# Replacements in an antibody Fv modeled against a Gluconobacter DivIVA domain-containing protein

A glutamine, able both to donate and to accept hydrogen bonds, stands among the hydrophobic side chains of one helix in the target, a DivIVA domain-containing protein from Gluconobacter. Structures and the effects of replacements were inferred from predictions, not measured.

Target sequence, possibly a single domain: MSMRHISECLPALGGVPLRPGARTEGKRVADQHRRSSDTDFLAAAKTAMNTLSMGWKREGYSIAEVQTFMSEFIEGAASRRSELAQEKHASRVPAGV

Starting Fv: VH: QVQLVQSGAEVKKPGSSVKVSCKASGGTTIIQALGWVRQAPGQGLEWMGVILIFVGFIDYPQRFQGRVTITADESTATAYMELRSLRSDDTAVYYCARVEADKRGDELIDYWGQGTLVTVSS VL: DIQMTQSPSSLSASVGDRVTITCRASDMIGNGLNWYQHKPGEAPKLLIYSNSHLHTGVPSRFSGSGSGTDFTLTINNLQPEDFATYYCQQDLSSVVSFGGGTKVEIK

Folding the sequences together gives this model.
């Protein structure tokens, strides 16, 4: 079955293993760049999204599906970046007292 | 509401290139996907490619590989389509259009620019 | 690439008629078939997406049906503003493609 037919067949195939783990990939990039500047983190995220999008199109996902996956990636990366910043801030506050 | 405003009509000689701009404004989507479609006189609609402006992801149909370049300027929310090595059969109206996903993930091409006439003649 | 074949290429009809336009895909495309209306001097306008869903503001006299490889746009009670060219478009492929168009002309 080609990737072009997947959106029509997903319920019939008994699962959604073909939906990429885009949110998880976003969190992975945030973890990998936890010590990077905001500039370096954003550059890494854009590079990852570009690479993933080329792969998703090669697998036969539509433009709209790629858009959805990229939104999930961004949400994962941003939420994880914020979590990491809060953890870093919390560990520094006791030192100032 | 999304608005797409394109650059003006152009007359070109065979062998030259053309660059059409499309400025997007309005809307609430954090990712903008802009596609390019053309229509030659007496012909149907023909897909030319897409860019996701924020990330710079770009994809072209095989028949345009090597002849088309789609770019964007994120600071002005403007996409550009350049077609090189122009031939007389490239005479067409060129449209930019926004590609959207609804909440089910289904594709919509729901907002279109006004079109840009490119005439290729010797 | 998926080829989209529309038929007829043109038709003549009167106000009040029922008009049926077909689109056939060269391979299975499923739920990703869209329909557009295009009038000279205007940009194309989305009518139907996902085979059968009416886009916002589109009159209910328009309907879409079909699945797999065979799809139909139906216009009931044809109105003067409906004389235009209609295109199908698939959106679940790695390559977007349009049908050749169907021109609906006044009889």
């Amino acid at each position: 079955m080609s990737m072009r037919h997947i959106s029509e067949c997903l319920p019939a195939l008994g699962g959604v293993p073909l939906r990429p783990g885009a949110r998880t990939e976003g969190k992975r990039v945030a973890d990998q760049h936890r010590r990077s500047s905001d500039t370096d983190f954003l550059a890494a995220a854009k590079t990852a999204m570009n690479t993933l999008s080329m792969g998703w199109k090669r697998e036969g996902y539509s433009i709209a599906e790629v858009q959805t996956f990229m939104s999930e990636f961004i949400e994962g990366a941003a939420s994880r970046r914020s979590e990491l910043a809060q953890e870093k801030h919390a560990s520094r506050v006791p030192a100032g007292v | 509401q999304v608005q797409l405003v394109q650059s003006g009509a152009e007359v070109k000689k065979p062998g030259s290139s053309v660059k059409v701009s499309c400025k997007a404004s309005g809307g609430t989507t954090i990712i903008q996907a802009l596609g390019w479609v053309r229509q030659a006189p007496g012909q149907g609609l023909e897909w030319m490619g897409v860019i996701l402006i924020f990330v710079g992801f770009i994809d072209y149909p095989q028949r345009f590989q090597g002849r088309v370049t789609i770019t964007a300027d994120e600071s002005t929310a403007t996409a550009y389509m350049e077609l090189r090595s122009l031939r007389s059969d490239d005479t067409a109206v060129y449209y930019c259009a926004r590609v959207e996903a609804d909440k089910r993930g289904d594709e919509l091409i729901d907002y279109w620019g006004q079109g840009t006439l490119v005439t290729v003649s010797s | 690439d998926i080829q989209m074949t529309q038929s007829p290429s043109s038709l003549s009809a009167s106000v009040g008629d029922r008009v049926t336009i077909t689109c056939r895909a060269s391979d299975m495309i499923g739920n990703g078939l869209n329909w557009y209306q295009h009038k000279p001097g205007e940009a194309p306008k989305l009518l139907i997406y996902s085979n059968s869903h009416l886009h916002t503001g589109v009159p209910s006299r328009f309907s879409g049906s079909g699945s797999g490889t065979d799809f139909t746009l139906t216009i009931n009670n044809l109105q003067p503003e409906d004389f235009a060219t209609y295109y199908c478009q698939q959106d679940l492929s790695s390559v977007v493609s349009f049908g050749g168009g169907t021109k609906v002309e006044i009889k």

The prefixes H: and L: mark the binder's heavy and light chains, and unprefixed residues belong to the target. Numbering is sequential along each chain, not by an antibody scheme. Each candidate was made from the parent sequence, the best design at that point, and compared with it.

## The CDR loops of both chains

The model suggested that H:D59E + H:A101G left affinity lower than before. The pair lengthened an acidic side chain in CDR-H2 and removed a methyl group from CDR-H3. Neither this candidate nor the starting Fv could be placed reliably on the target, so contacts offered no explanation.

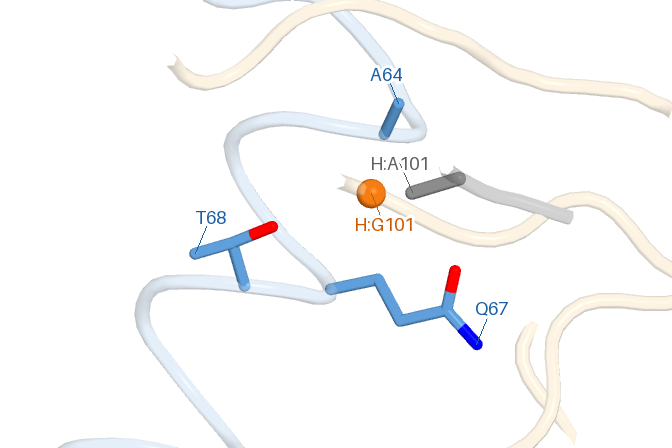
H:A101G near A64, Q67 and T68, with the old side chain gray, the new one orange and target residues blue. Dashes in these pictures mark polar contacts in a single prediction; only those that persist from model to model count as bonds in the text.

The modeled complex suggested that H:L52E + L:D27Y loosened binding. CDR-H2 traded a hydrophobic side chain for a charge, while CDR-L1 traded a charge for an aromatic ring. Placement remained uncertain, and the two effects could not be separated.

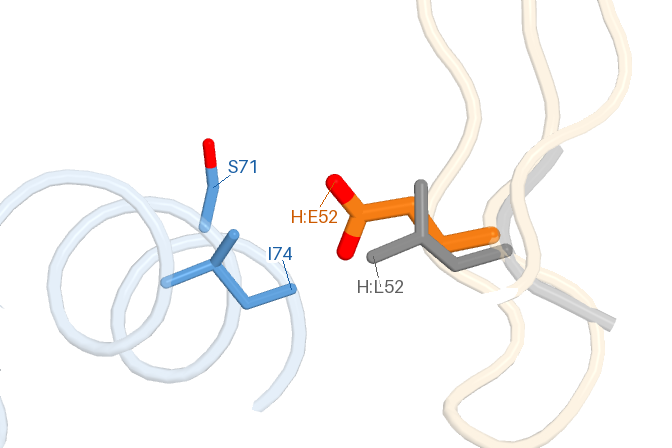
H:L52E near S71 and I74, with the parent overlaid on the new pose.

The H:V55K + H:F57L + L:M28N + L:L92S candidate was predicted to bind worse and was dropped. Three hydrophobic side chains became polar or charged, and an aromatic ring was removed. The loss of nonpolar surface may have mattered, but there was no dependable complex to confirm it.

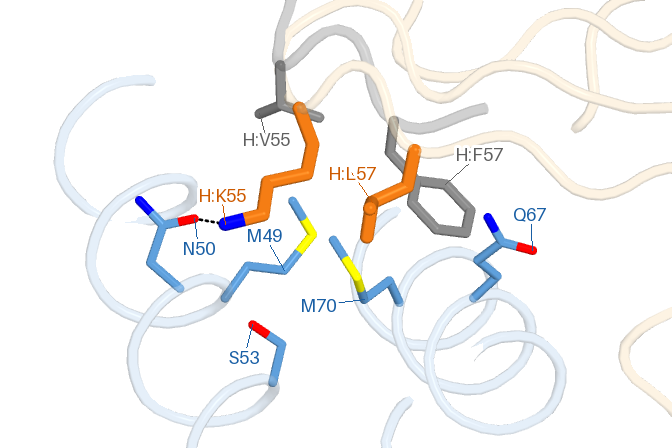
H:F57L + H:V55K near M49, N50, S53, Q67 and M70, with the parent overlaid on the new pose.

With H:G56N + L:S94N, the predicted interface was about as good as the parent's. Adding amides to CDR-H2 and CDR-L3 did not settle the binding geometry, and neither replacement was retained from this candidate.

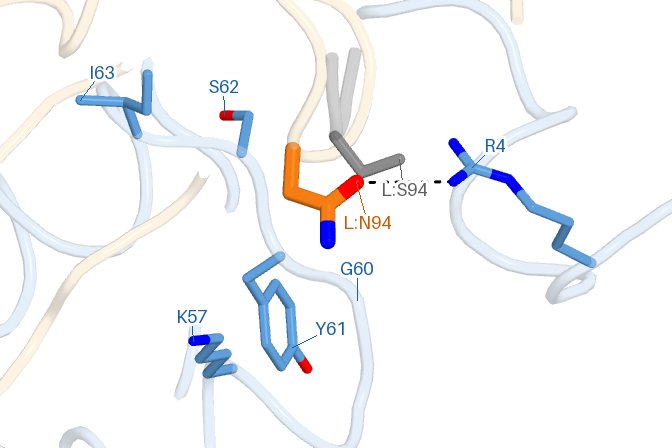
L:S94N near K57, G60, Y61 and S62, with the parent overlaid on the new pose.

For H:G105I, predicted affinity fell. A branched side chain in place of glycine restricts the backbone and may have denied CDR-H3 a useful shape, although no contacts could be assigned.

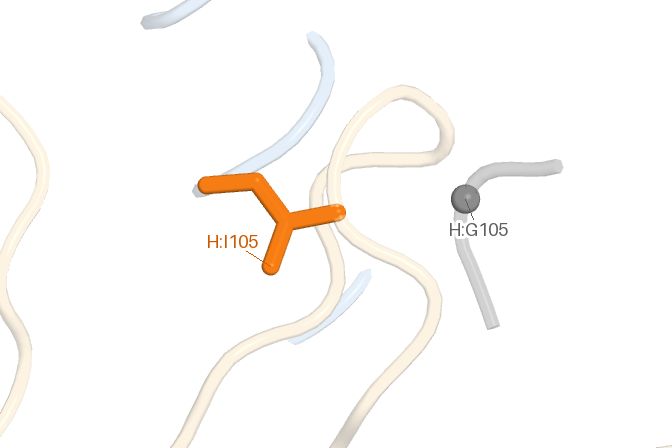
H:G105I, with the parent overlaid on the new pose and no target residue near enough to draw.

Mutant H:G105H showed diminished binding in the model, again without a settled orientation. Since a polar ring and an aliphatic group had both fared poorly, the small size or flexibility of glycine may have been what suited this position.

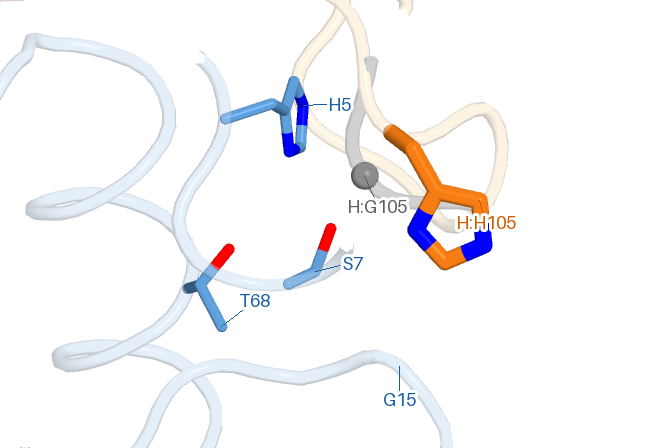
H:G105H near target H5, S7, G15 and T68.

The model suggested that H:I31P + H:A33V + H:L52R + L:L92F lowered affinity. The set put a rigid proline and extra bulk into CDR-H1, a positive charge into CDR-H2 and a ring into CDR-L3. The complex stayed undefined, no single cause could be identified, and the starting Fv remained the parent sequence.

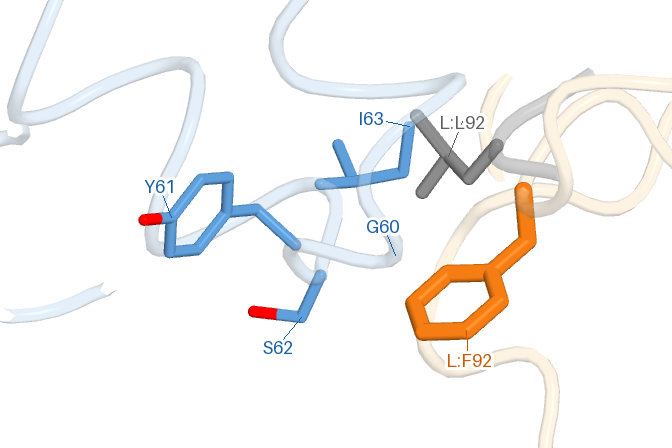
L:L92F near G60, Y61, S62 and I63, with the parent overlaid on the new pose.

The modeled complex suggested that L:G30N tightened binding greatly, and this candidate became the parent sequence. The Fv now had a defined position on the target, yet the new CDR-L1 asparagine only grazed target H5. So light a contact did not explain the gain. Replacing glycine may instead have steadied the loop.

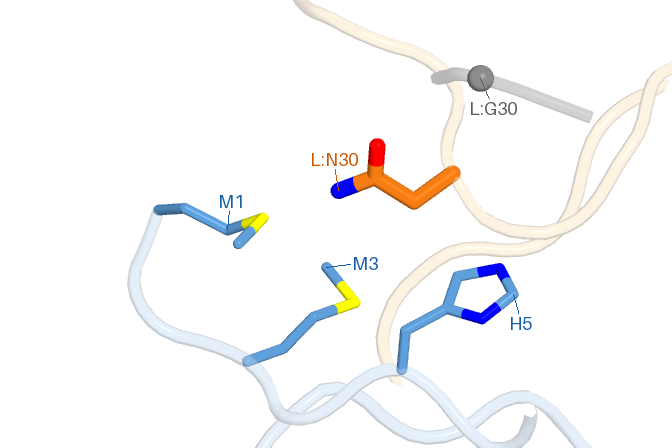
L:G30N near target M1, M3 and H5, with the parent overlaid on the new pose.

## The Q67 helix and the loop before it

The H:I31K + H:L52F + L:S93R + L:S94N candidate was predicted to bind better, and all four replacements were carried forward. H:L52 had only brushed I63, V66, Q67 and M70, whereas H:F52 packed against all of them, as suits a broad ring on a largely nonpolar helix face. H:I31 had rested on Q67, M70 and I74. The lysine kept the M70 packing and the backbone hydrogen bond to Q67, and added a hydrogen bond to S71.

The light chain gave up contacts. L:S93 had been hydrogen-bonded to K57 and the G60 backbone, and L:S94 to the Y61 backbone, but their successors only skimmed this region. As the Fv shifted, the H:A101 backbone gained a hydrogen bond to Q67, while H:F54 lost its packing against K46 and I74. Better engagement of the helix plausibly outweighed the losses, though no replacement was tested alone.

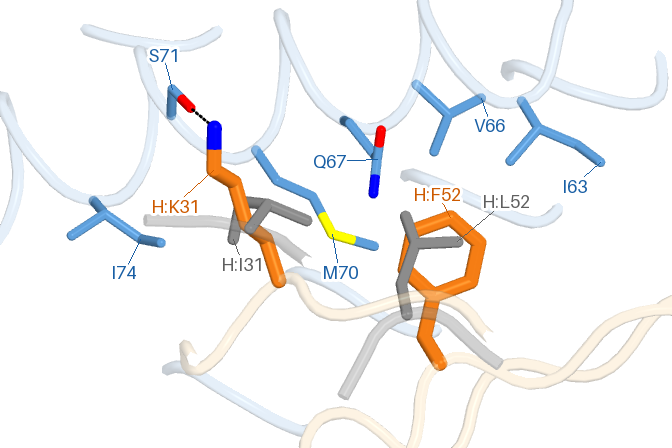
H:I31K + H:L52F near I63, V66, Q67, M70, S71 and I74.

With H:G105L + L:L92A, the predicted interface was far worse than the parent's. H:G105 had lain lightly against A64 and T68, but the leucine found no lasting contact, and the Fv moved. L:A92 brushed S62, where the original leucine had had no steady partner. The result fitted the earlier preference for glycine at H:105 without isolating it.

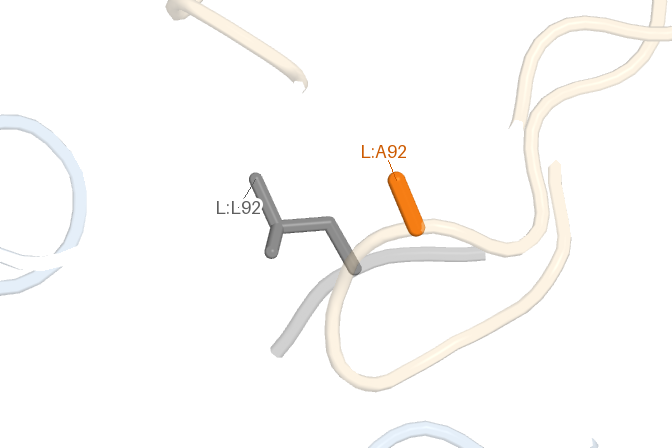
L:L92A, with the parent overlaid on the new pose and no target residue near enough to draw.

## CDR-H2 and the surface from K46 to N50

For H:F54L + H:I58T, predicted affinity fell. H:F54 had grazed K46, and the leucine made similarly faint contact with K46, M49 and I74, while H:V55 gained packing against K46. Neither residue at H:58 held a target contact. These contacts did not account for the decline, which may have arisen within CDR-H2 itself.

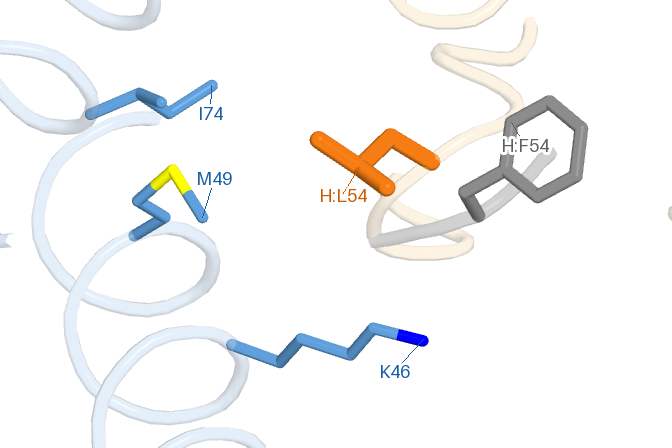
H:F54L near K46, M49 and I74.

Mutant H:V55F + L:L92A showed greatly diminished binding in the model. H:V55 had packed against M49, N50 and M70. The phenylalanine kept the backbone hydrogen bond to N50 but lay against K46, M49, M70 and I74. The Fv shifted, H:F54 regained its K46 packing, and L:A92 grazed R4. A wider spread of contacts thus did not mean a better predicted fit.

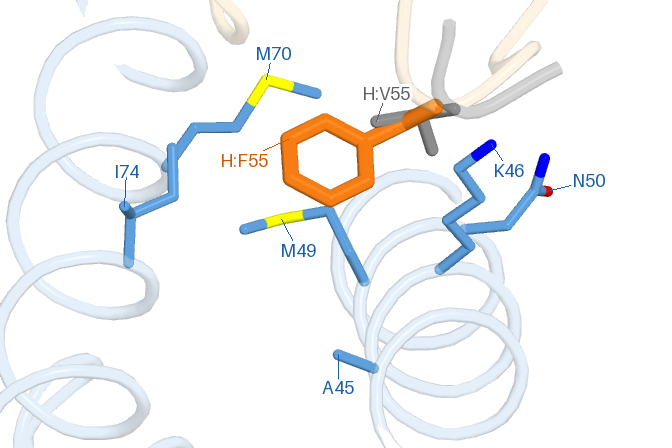
H:V55F near A45, K46, M49, N50, M70 and I74.

The model suggested that H:V55F alone left affinity lower than the parent's. The ring packed against K46, M49 and I74 and the backbone bond to N50 survived, but valine's packing on N50 and M70 was lost. Both phenylalanine candidates displaced the Fv and gave up N50 packing, suggesting that the ring was too large for this site. The milder decline here implied that L:L92A had added to the cost in that pairing.

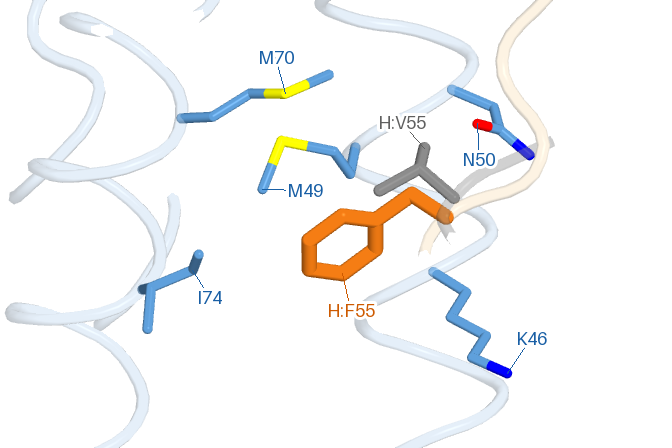
H:V55F near K46, M49, N50, M70 and I74.

The modeled complex suggested that H:G56T + L:N30V loosened binding sharply. The backbone hydrogen bond from H:G56 to N50 gave way to a faint touch, L:V30 lost the asparagine's slight contact with V16, and the Fv shifted. Both new side chains branch close to the backbone, and either could have disturbed a loop shape that glycine or asparagine adopts easily.

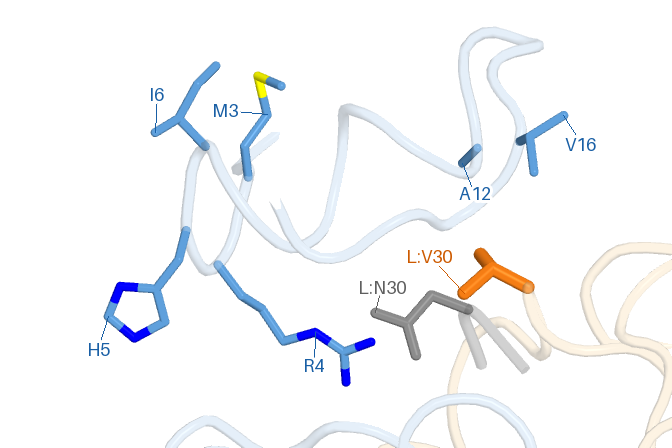
L:N30V near target M3, R4, H5, I6, A12 and V16.

## The loops around S62 to T68

The H:A33I candidate was predicted to bind far worse and was dropped. The CDR-H1 alanine had been just within reach of I63 and Q67, and with isoleucine the Fv could no longer be placed reliably. The larger side chain probably crowded the helix or neighboring binder loops, since a light contact need not mean spare room.

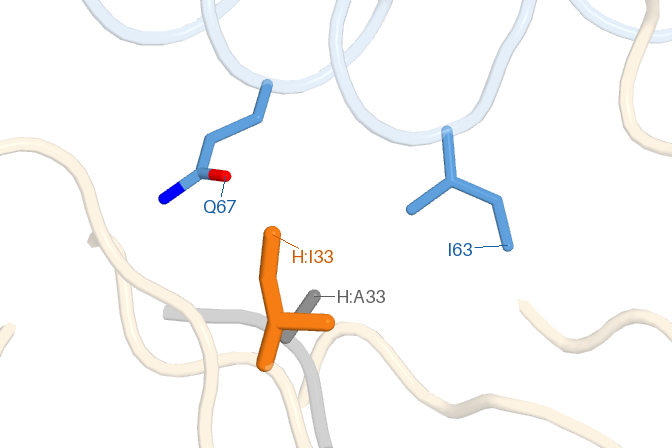
H:A33I near I63 and Q67.

With H:D102T + L:L92A, the predicted interface was better than the parent's, and both replacements entered the parent sequence. H:D102 had made no stable contact, whereas the threonine lightly touched T68. Neither residue at L:92 engaged the target, but L:N31 gained a hydrogen bond to S62. Removing a charge beside the helix may have eased its approach. L:L92A had appeared in two poorer candidates, which hinted at the threonine as the source of the gain, but neither was tested alone.

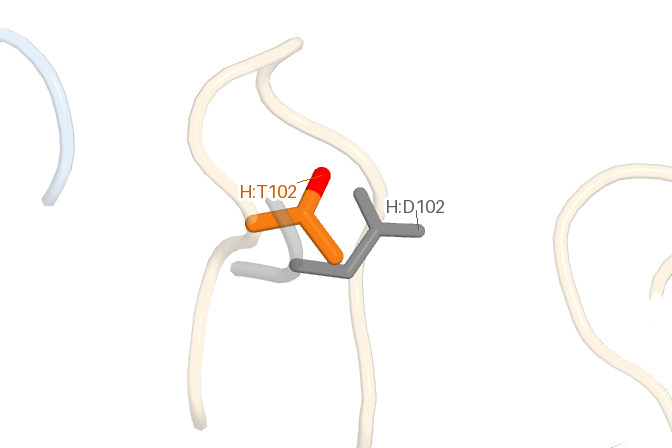
H:D102T, with no target residue near enough to draw.

For H:R104E + L:N31R + L:D91S + L:V95P, predicted affinity fell steeply. L:D91 had packed against S62 and I63 and accepted a hydrogen bond from the I63 backbone, a natural role for a carboxylate at the start of a helix. The shorter serine merely brushed S62, and L:R31 lost the asparagine's bond to that residue. Faint contacts from H:R104 to G15 and V16, and from L:V95 to K57, also disappeared.

Elsewhere, H:K31 exchanged packing on Q67 and S71 for a hydrogen bond to S71, L:N94 switched its bond from K57 to the Y61 backbone, and the H:G56 backbone bonded to N50. These gains apparently did not offset the losses around S62, although the four replacements could not be judged separately.

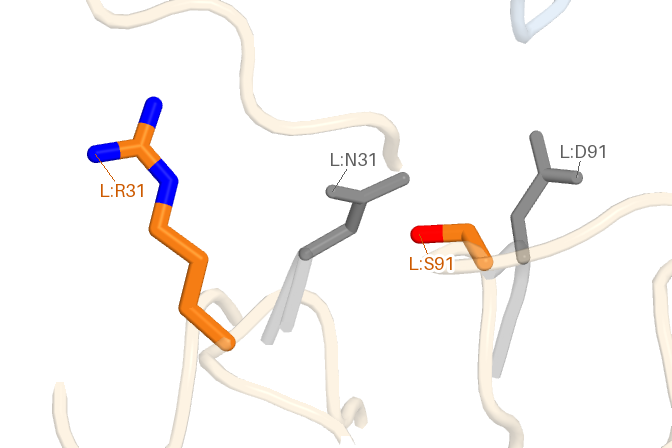
L:N31R + L:D91S, with the parent overlaid on the new pose and no target residue near enough to draw.

## The interface as a whole

The best design carried H:I31K + H:L52F + H:D102T + L:G30N + L:L92A + L:S93R + L:S94N. It was predicted to bind far better than the starting Fv, and its interface was modeled with confidence.

Final Fv: VH: QVQLVQSGAEVKKPGSSVKVSCKASGGTTIKQALGWVRQAPGQGLEWMGVIFIFVGFIDYPQRFQGRVTITADESTATAYMELRSLRSDDTAVYYCARVEATKRGDELIDYWGQGTLVTVSS VL: DIQMTQSPSSLSASVGDRVTITCRASDMINNGLNWYQHKPGEAPKLLIYSNSHLHTGVPSRFSGSGSGTDFTLTINNLQPEDFATYYCQQDARNVVSFGGGTKVEIK

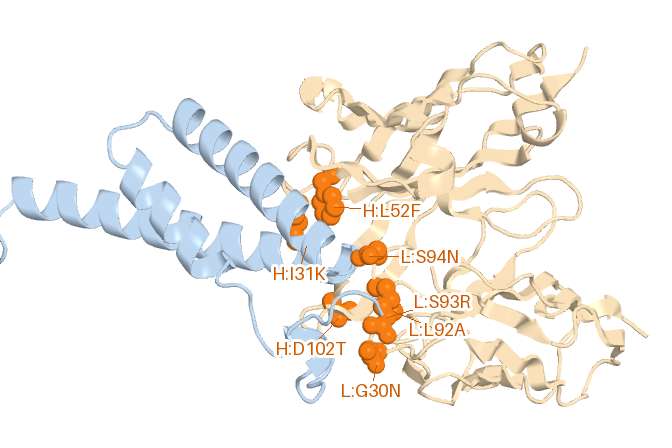
The final complex, with the target pale blue, the binder pale orange and side chains that differ from the start as orange spheres.

The predictions favored a binder that met Q67 with backbone hydrogen bonds, from H:K31, H:V99 and H:A101, and covered the nonpolar surface around it. An aromatic H:F52 lay across I63, Q67 and M70, supported by H:V50 on I63. A compact H:V55 fitted against M49, N50 and M70, flanked by the aliphatic H:I30 on K46, M49 and I74 and the H:F57 ring on S53, M54 and K57.

Around this core, the favored design was polar. L:N31 bonded to S62, L:D91 to the I63 backbone, and the L:N94 backbone to K57. Salt bridges joined H:D59 to K57, framework H:E74 to K46, and L:R93 to E8, although their individual worth was not established. Asparagine at L:30 was the only replacement to improve predicted binding on its own, despite making little contact.

The predictions disfavored added bulk at H:A33, H:V55 and H:G105. Less certainly, because the evidence came from combinations, they also disfavored a charge at H:52, branched side chains at H:56 and L:30, and removal of the polar partners of S62 and I63.